Client: This site on alkylmercury lyase mixes strand backbone, which needs hydrogen-bond partners, with nonpolar side chains and charged groups that are costly to bury. How can a minibinder satisfy all three?

The target is: MNVELLVIPQCPGLDEAARLLRTALNDIGLAQTPFTVEVIDTDERARSRGFAGSPAFVVDGVDLFASAEAAGSMACRVYSTPDGLRNVPAVRDLRQALKEQAAKAAGSDRGHPRSHRPRGV

The starting binder is: PPKSIAIPITGGNPKDIDKAIKILEKLIEEYDKRKKDSEKDEEDRSFLRFLERLYKYYKKLKKKQQ

Co-folded model of the target and the binder:
Amino acid sequence: MNVELLVIPQCPGLDEAARLLRTALNDIGLAQTPFTVEVIDTDERARSRGFAGSPAFVVDGVDLFASAEAAGSMACRVYSTPDGLRNVPAVRDLRQALKEQAAKAAGSDRGHPRSHRPRGV
Amino acid sequence: PPKSIAIPITGGNPKDIDKAIKILEKLIEEYDKRKKDSEKDEEDRSFLRFLERLYKYYKKLKKKQQ
């Protein structure tokens, strides 16, 4: 399971997003799962990554909160939360999205004793 | 699944400009209200400053189109 946090340069929500992501991973029993931070600093790179705005939470190449309208460009991301519009998602929504994505990875390993895990740190 | 949207930071076309302004106005209002209640969150204050700069940028783009 490859976990990435994608941000634009000097993203104001970076530290909050990183803490939120660590919290959510810990809450769902993935305390040993690392994540990386990648800076998206050109529209070209945003396009190649399918970047939908900063901060983005990506697992195994899938943006957990993808919007059908988002085309890859350098952009600020806005999440709808129970408390209003925010630069980061609600932790409960992030936990749910991570659990669903982790279940897909585990399902692909079914039927064999050896599990296949992404390399971490 | 929760909805999210993107506000481009490198410019836009007329349709994107009006949409971006409306979203930015709502965000600024939400974060200004939160700042008064939370009392400090330097991260909220930092994002509010970012939003205000981006809002001024989009307002200038709209003015140039008129």
């Amino acid at each position: 399971m490859n976990v990435e946090l994608l941000v634009i340069p000097q993203c104001p929500g970076l530290d909050e997003a990183a803490r939120l992501l660590r919290t959510a991973l810990n809450d769902i029993g993935l305390a040993q799962t690392p994540f990386t931070v990648e800076v998206i600093d050109t529209d070209e790179r945003a396009r190649s990554r399918g970047f939908a705005g900063s901060p983005a939470f990506v697992v195994d190449g899938v943006d957990l909160f993808a919007s059908a309208e988002a085309a890859g460009s350098m952009a600020c991301r806005v999440y709808s939360t129970p408390d209003g519009l925010r630069n980061v998602p609600a932790v409960r929504d992030l936990r749910q999205a991570l659990k669903e994505q982790a279940a897909k990875a585990a399902g692909s390993d079914r039927g064999h004793p050896r599990s296949h895990r992404p390399r971490g740190v | 699944p929760p909805k999210s949207i993107a506000i481009p930071i490198t410019g836009g076309n007329p349709k994107d400009i009006d949409k971006a302004i409306k979203i930015l106005e709502k965000l600024i209002e939400e974060y200004d209200k939160r700042k008064k209640d939370s009392e400090k969150d330097e991260e909220d204050r930092s994002f509010l400053r970012f939003l205000e700069r981006l809002y001024k940028y989009y307002k200038k783009l709209k003015k140039k189109q008129q």

Consultant: Every structure here, and every gain, loss or neutral effect, is computed rather than measured. The binder's strand and flanking loops pair with the backbone of target M74, C76, V78 and S80. Its first helix lies against target L85 and R86, and its second reaches target P12 and C76. Each design is compared with the parent sequence, the best so far.

Client: What does S4A+D32E+F47M do?

Consultant: It brings a large predicted loss, with no reliable pose. Alanine cannot reproduce binder S4's side-chain hydrogen bonding near target F65 and R77, and methionine replaces a ring touching target P12, C76 and N87. Binder D32 has no stable contact. The individual effects cannot be separated.

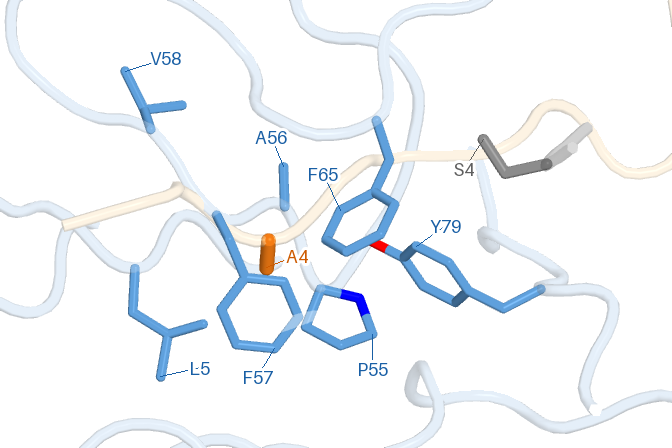
S4A, overlaid on the parent pose near target F65 and Y79, with the old side chain gray, the new one orange and target residues blue. Only one of the repeated predictions is pictured each time, with dashes for its possible hydrogen bonds; the text follows the consensus of the predictions, so the two can differ.

Client: And P2Y+A6R+F47H?

Consultant: This is predicted to be damaging, and the binding mode becomes uncertain. Binder P2 normally rests on target F65 and D93, while A6 only grazes target A52, A75 and C76. Arginine may be too bulky there, or histidine too polar at 47.

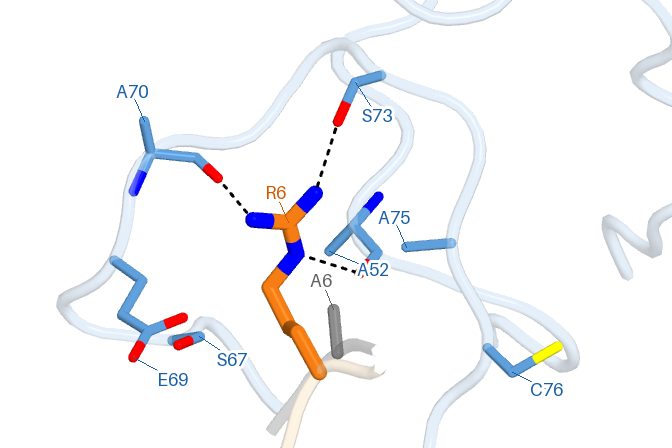
A6R near target A52, A75 and C76.

Client: How about P2F+S4N+F47M?

Consultant: The predicted loss is large. Three contacting residues change together, including the proline against target F65, and no dependable pose shows which matters.

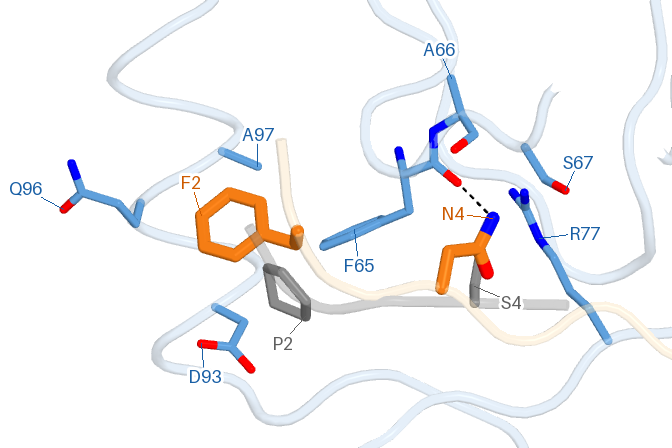
S4N and P2F near target F65, R77 and D93.

Client: What about F50W alone?

Consultant: It gives a predicted loss. Binder F50 touches target P12 and C76; tryptophan keeps both and adds target I8 and C11. These broader contacts do not explain the decline.

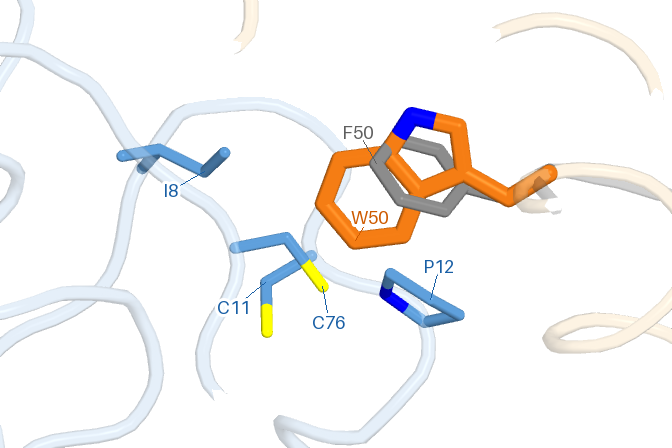
F50W with target I8, C11, P12 and C76.

Client: What happens with S4N+I9V+R34F?

Consultant: There is a predicted gain, making this the parent sequence. Binder N4 keeps serine's hydrogen bonds to target R77 and the F65 backbone. Binder V9 retains the backbone bond to target M74 and adds packing on C76. R34F removes a positive charge beside target R86, plausibly easing repulsion, although the ring finds no lasting contact. No single substitution can take the credit.

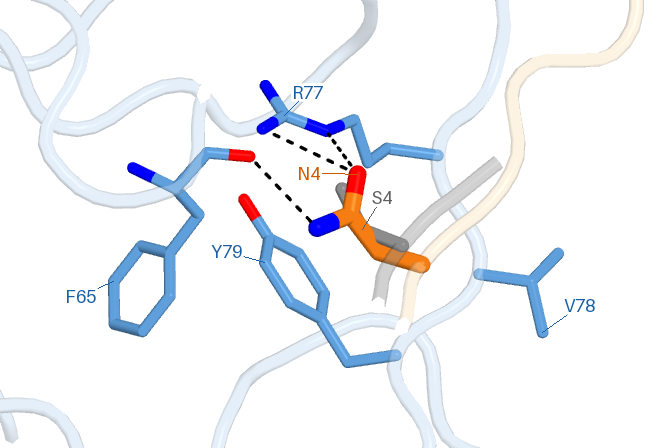
S4N with target F65, R77 and Y79.

Client: How does K3V+P8R+Y31M fare?

Consultant: It is predicted to be very damaging, leaving the pose unresolved. In the parent, binder K3 pairs with target S80 through its backbone, P8 skims target M74 and A75, and Y31 hydrogen-bonds to the target L85 backbone. Methionine lacks that side-chain donor, and replacing proline may loosen the strand.

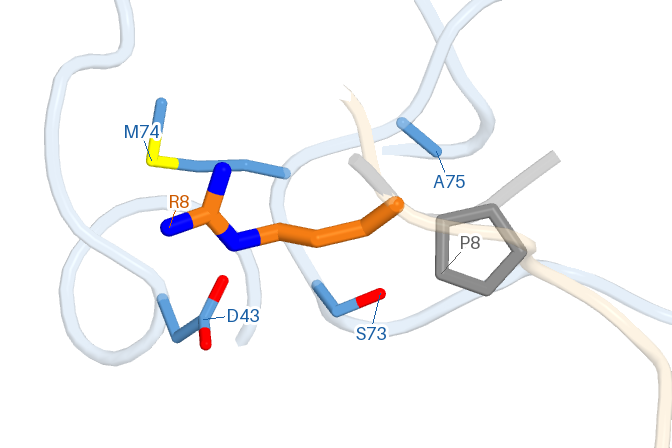
P8R, overlaid on the parent pose near target S73, M74 and A75.

Client: And N4Y+A6W+K35Q?

Consultant: A large predicted loss follows, without a trustworthy pose. K35Q removes a like charge near target R86, but two large rings replace small residues on the pairing strand. Crowding near target F65 and A75 is a possible cause.

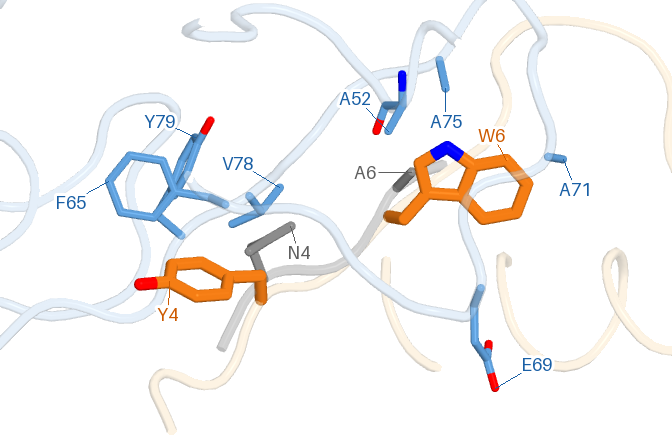
N4Y and A6W near target A52, F65, A75 and Y79.

Client: What about P8Q+D41S+F50L?

Consultant: The predicted loss is severe, and the binder has no clear placement. Besides losing a proline, it gives up D41's salt bridge to target R86 and the aromatic ring against target P12 and C76. Any of these could contribute.

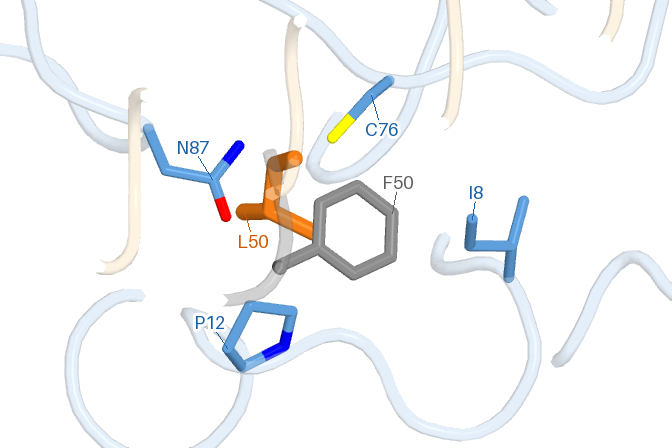
F50L near target P12, C76 and N87.

Client: What does I5A+K35Q+F47K give?

Consultant: It is predicted to be highly damaging, with no credible pose. Alanine shortens a side chain resting on target V78. Lysine puts charge where binder F47 meets target C76, V78, R86 and N87, probably a poor match for nonpolar surface beside an arginine.

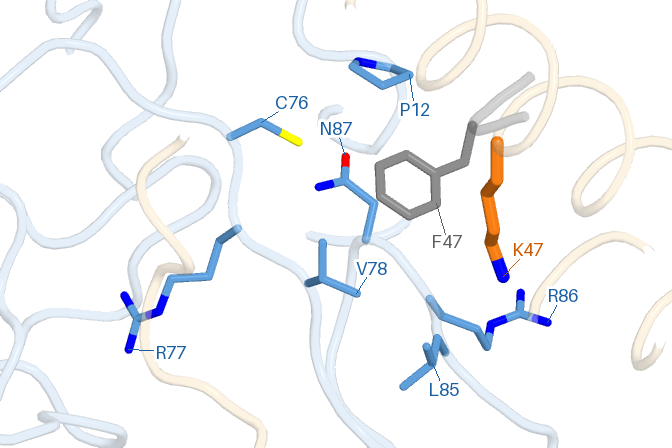
F47K, overlaid on the parent pose near target C76, V78, R86 and N87.

Client: And N4F+D41W+F50R?

Consultant: This carries a large predicted loss, and the pose is undetermined. The binder sheds N4's hydrogen-bonding amide and D41's charge pairing with target R86. Arginine at 50 may also suit target P12 and C76 poorly.

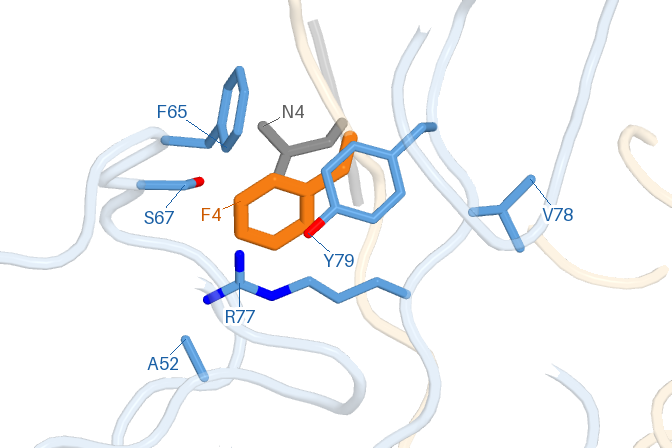
N4F near target F65, R77 and Y79.

Client: How about I5V+Y31Q+F50W?

Consultant: It is predicted to be advantageous and becomes the parent sequence. Binder V5 keeps its backbone bond to target V78 but loses the packing, while W50 reaches V78 as well as P12 and C76. Binder Q31 preserves tyrosine's hydrogen bond and packing with target L85. The gain comes despite losing binder N4's bond to target R77 and binder D41's salt bridge. Since F50W alone is unfavorable in an earlier parent, its value may depend on context, perhaps room left by valine.

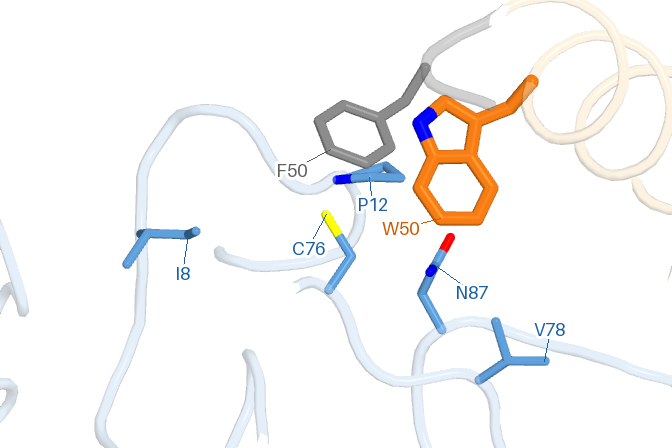
F50W with target P12, C76 and V78.

Client: What happens with P2N+V5Y+K35Y?

Consultant: The result is a large predicted loss. Binder N2 lacks proline's contacts with target F65 and D93, and Y35 makes no stable contact. Binder Y5 packs against target V78 while W50 loses it, suggesting competition for space. Binder E43's salt bridge to target R86 also disappears.

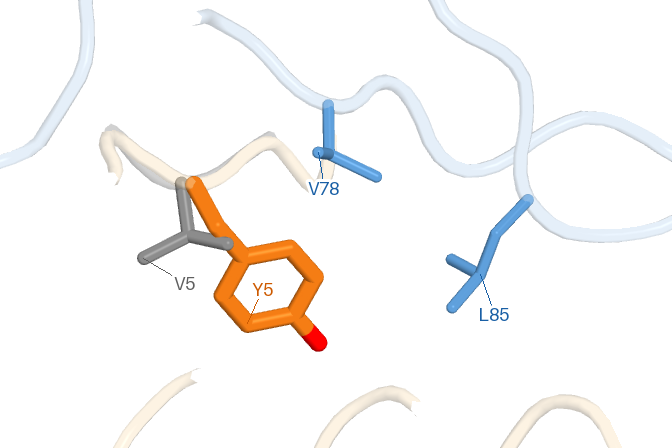
V5Y with target V78 and L85.

Client: And E30F+Q31W+F34H?

Consultant: That is predicted to be strongly damaging, with no convincing pose. In the parent, binder E30 and Q31 touch target L85, and F34 now covers target P82, D83 and G84. Two added rings may overcrowd this turn.

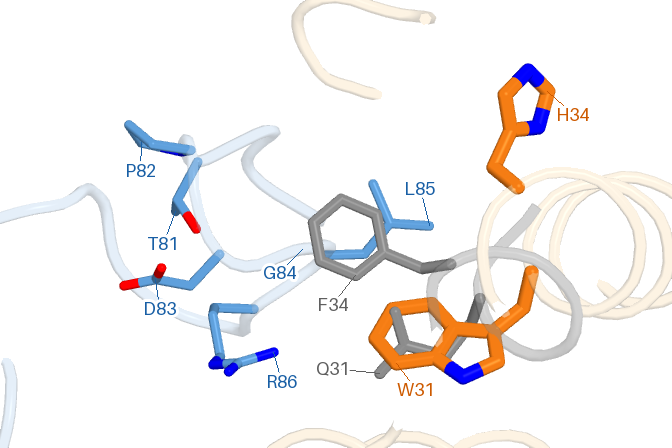
Q31W and F34H near target P82, D83, G84 and L85.

Client: What about E43D on the binder?

Consultant: It is predicted to be tolerated, and the parent stays. The shorter acid loses glutamate's salt bridge to target R86, but also its proximity to the like-charged target E16. Those effects may cancel, or both may be minor.

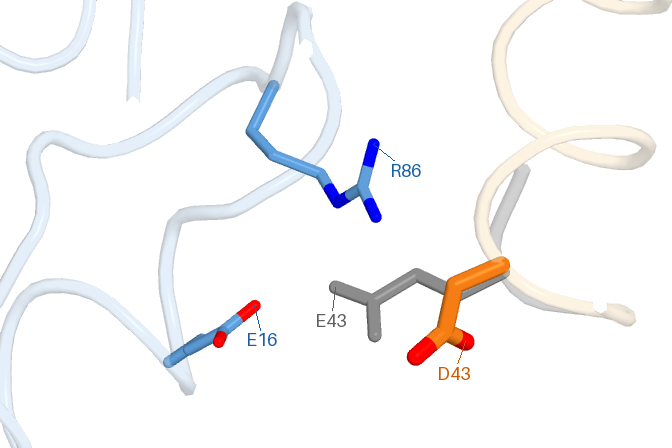
E43D with target E16 and R86.

Client: How does A6V+P8R+L27Q do?

Consultant: It suffers a large predicted loss and cannot be placed reliably. Binder A6 and P8 only brush the target, whereas L27 packs against target V78 and L85. A polar amide may fit that nonpolar pair badly, though the strand changes could matter too.

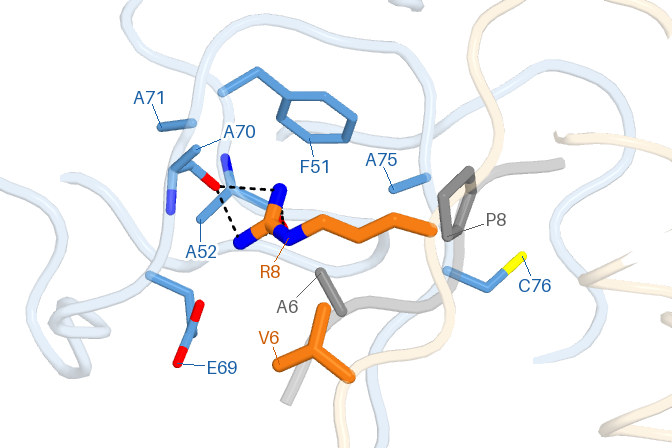
P8R and A6V near target A52, A75 and C76.

Client: And P2R+F34Q+K35H?

Consultant: The predicted loss is substantial. Binder R2 loses proline's contacts with target F65 and D93, Q34 keeps only target G84, and H35 has no persistent partner. Binder Q31 and F47 also stop packing on target L85, so reduced coverage may be responsible.

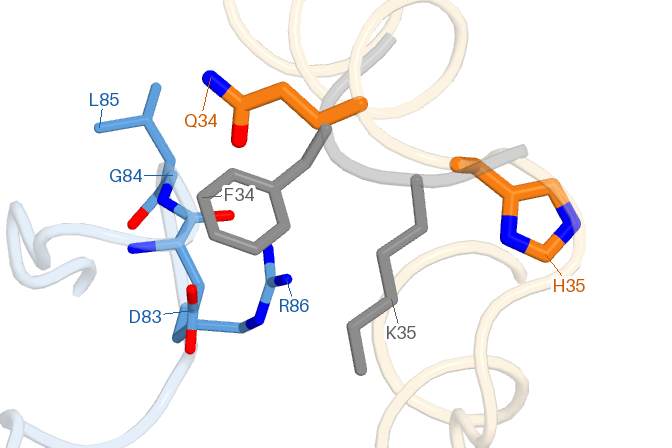
F34Q and K35H near target D83, G84, L85 and R86, with the parent overlaid on the new pose.

Client: What does L27Y do alone?

Consultant: It is predicted to be very damaging. Leucine touches target V78 and L85, but tyrosine keeps only L85. Binder E30 and Q31 lose their packing on L85, and binder F34 leaves target P82. The larger ring probably disturbs how the helix sits.

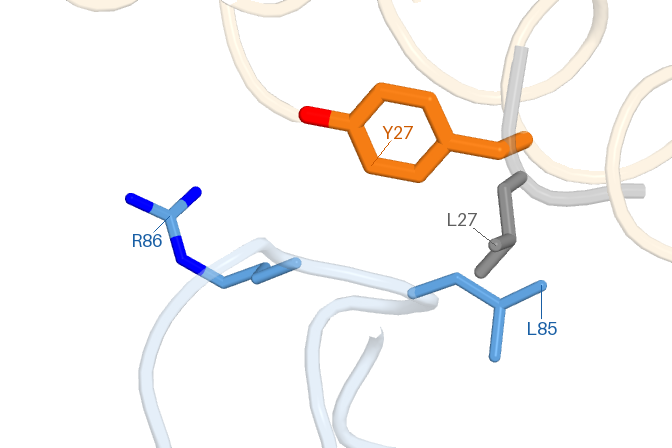
L27Y near target L85 and R86, with the parent overlaid on the new pose.

Client: And D44N?

Consultant: It yields a predicted gain and is carried forward. Binder D44's salt bridge with target R86 gives way to hydrogen bonds with R86 and the target D83 backbone. The amide can donate as well as accept, which probably suits this turn better than a carboxylate. Binder K40 also gains packing on target D83.

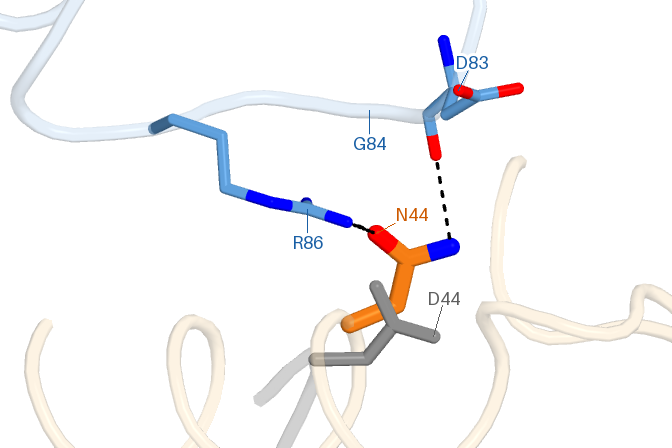
D44N with target D83, G84 and R86.

Client: What about R45Q+F47M+L54F?

Consultant: The combination is predicted to be tolerated, so the parent is unchanged. Binder M47 keeps phenylalanine's contacts with target V78, L85, R86 and N87. Binder F54 reaches target C76, position 45 still has no stable contact, and binder I7 loses packing on target V78. Methionine at 47 is therefore acceptable in this setting.

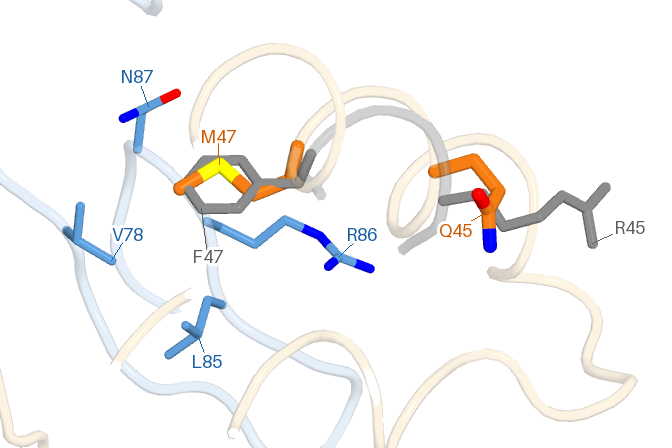
F47M and R45Q near target V78, L85, R86 and N87.

Client: Which design is best overall?

Consultant: The one carrying S4N+I5V+I9V+Y31Q+R34F+D44N+F50W, with a large predicted gain over the start and a confidently modelled interface.

Its sequence is: PPKNVAIPVTGGNPKDIDKAIKILEKLIEEQDKFKKDSEKDEENRSFLRWLERLYKYYKKLKKKQQ

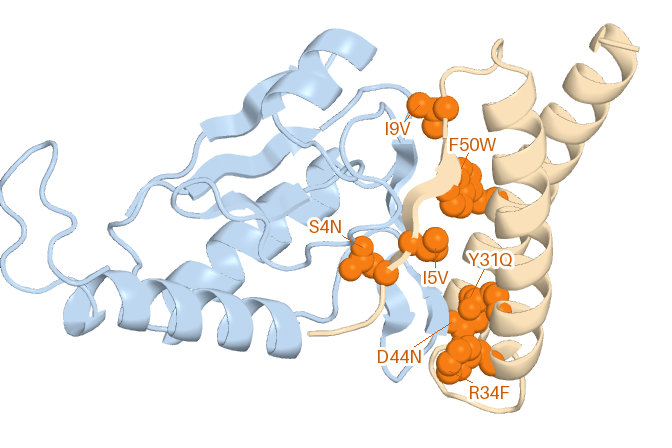
The final complex, with the target pale blue, the binder pale orange and side chains differing from the start as orange spheres.

Client: What does this target want from a binder?

Consultant: The predictions favor backbone pairing from binder positions 3, 5, 7 and 9 to target S80, V78, C76 and M74. Along that stretch they favor proline at 2 against target F65, a small hydrogen-bonding residue at 4 and compact nonpolar residues at 5, 7 and 9.

Around target V78 and L85, they favor leucine at binder 27 and phenylalanine or methionine at 47. An aromatic at 50 covers target P12 and C76, with tryptophan depending on context. For the target's D83 to R86 stretch, they favor a hydrogen-bond donor at binder 31, an uncharged ring at 34 and asparagine at 44, while either acid serves at 43.

They disfavor tyrosine at 27. More tentatively, because the evidence comes from combined substitutions, they argue against bulky residues at 4 to 6, replacing the prolines at 2 and 8, and positive charge at 34, 47 or 50.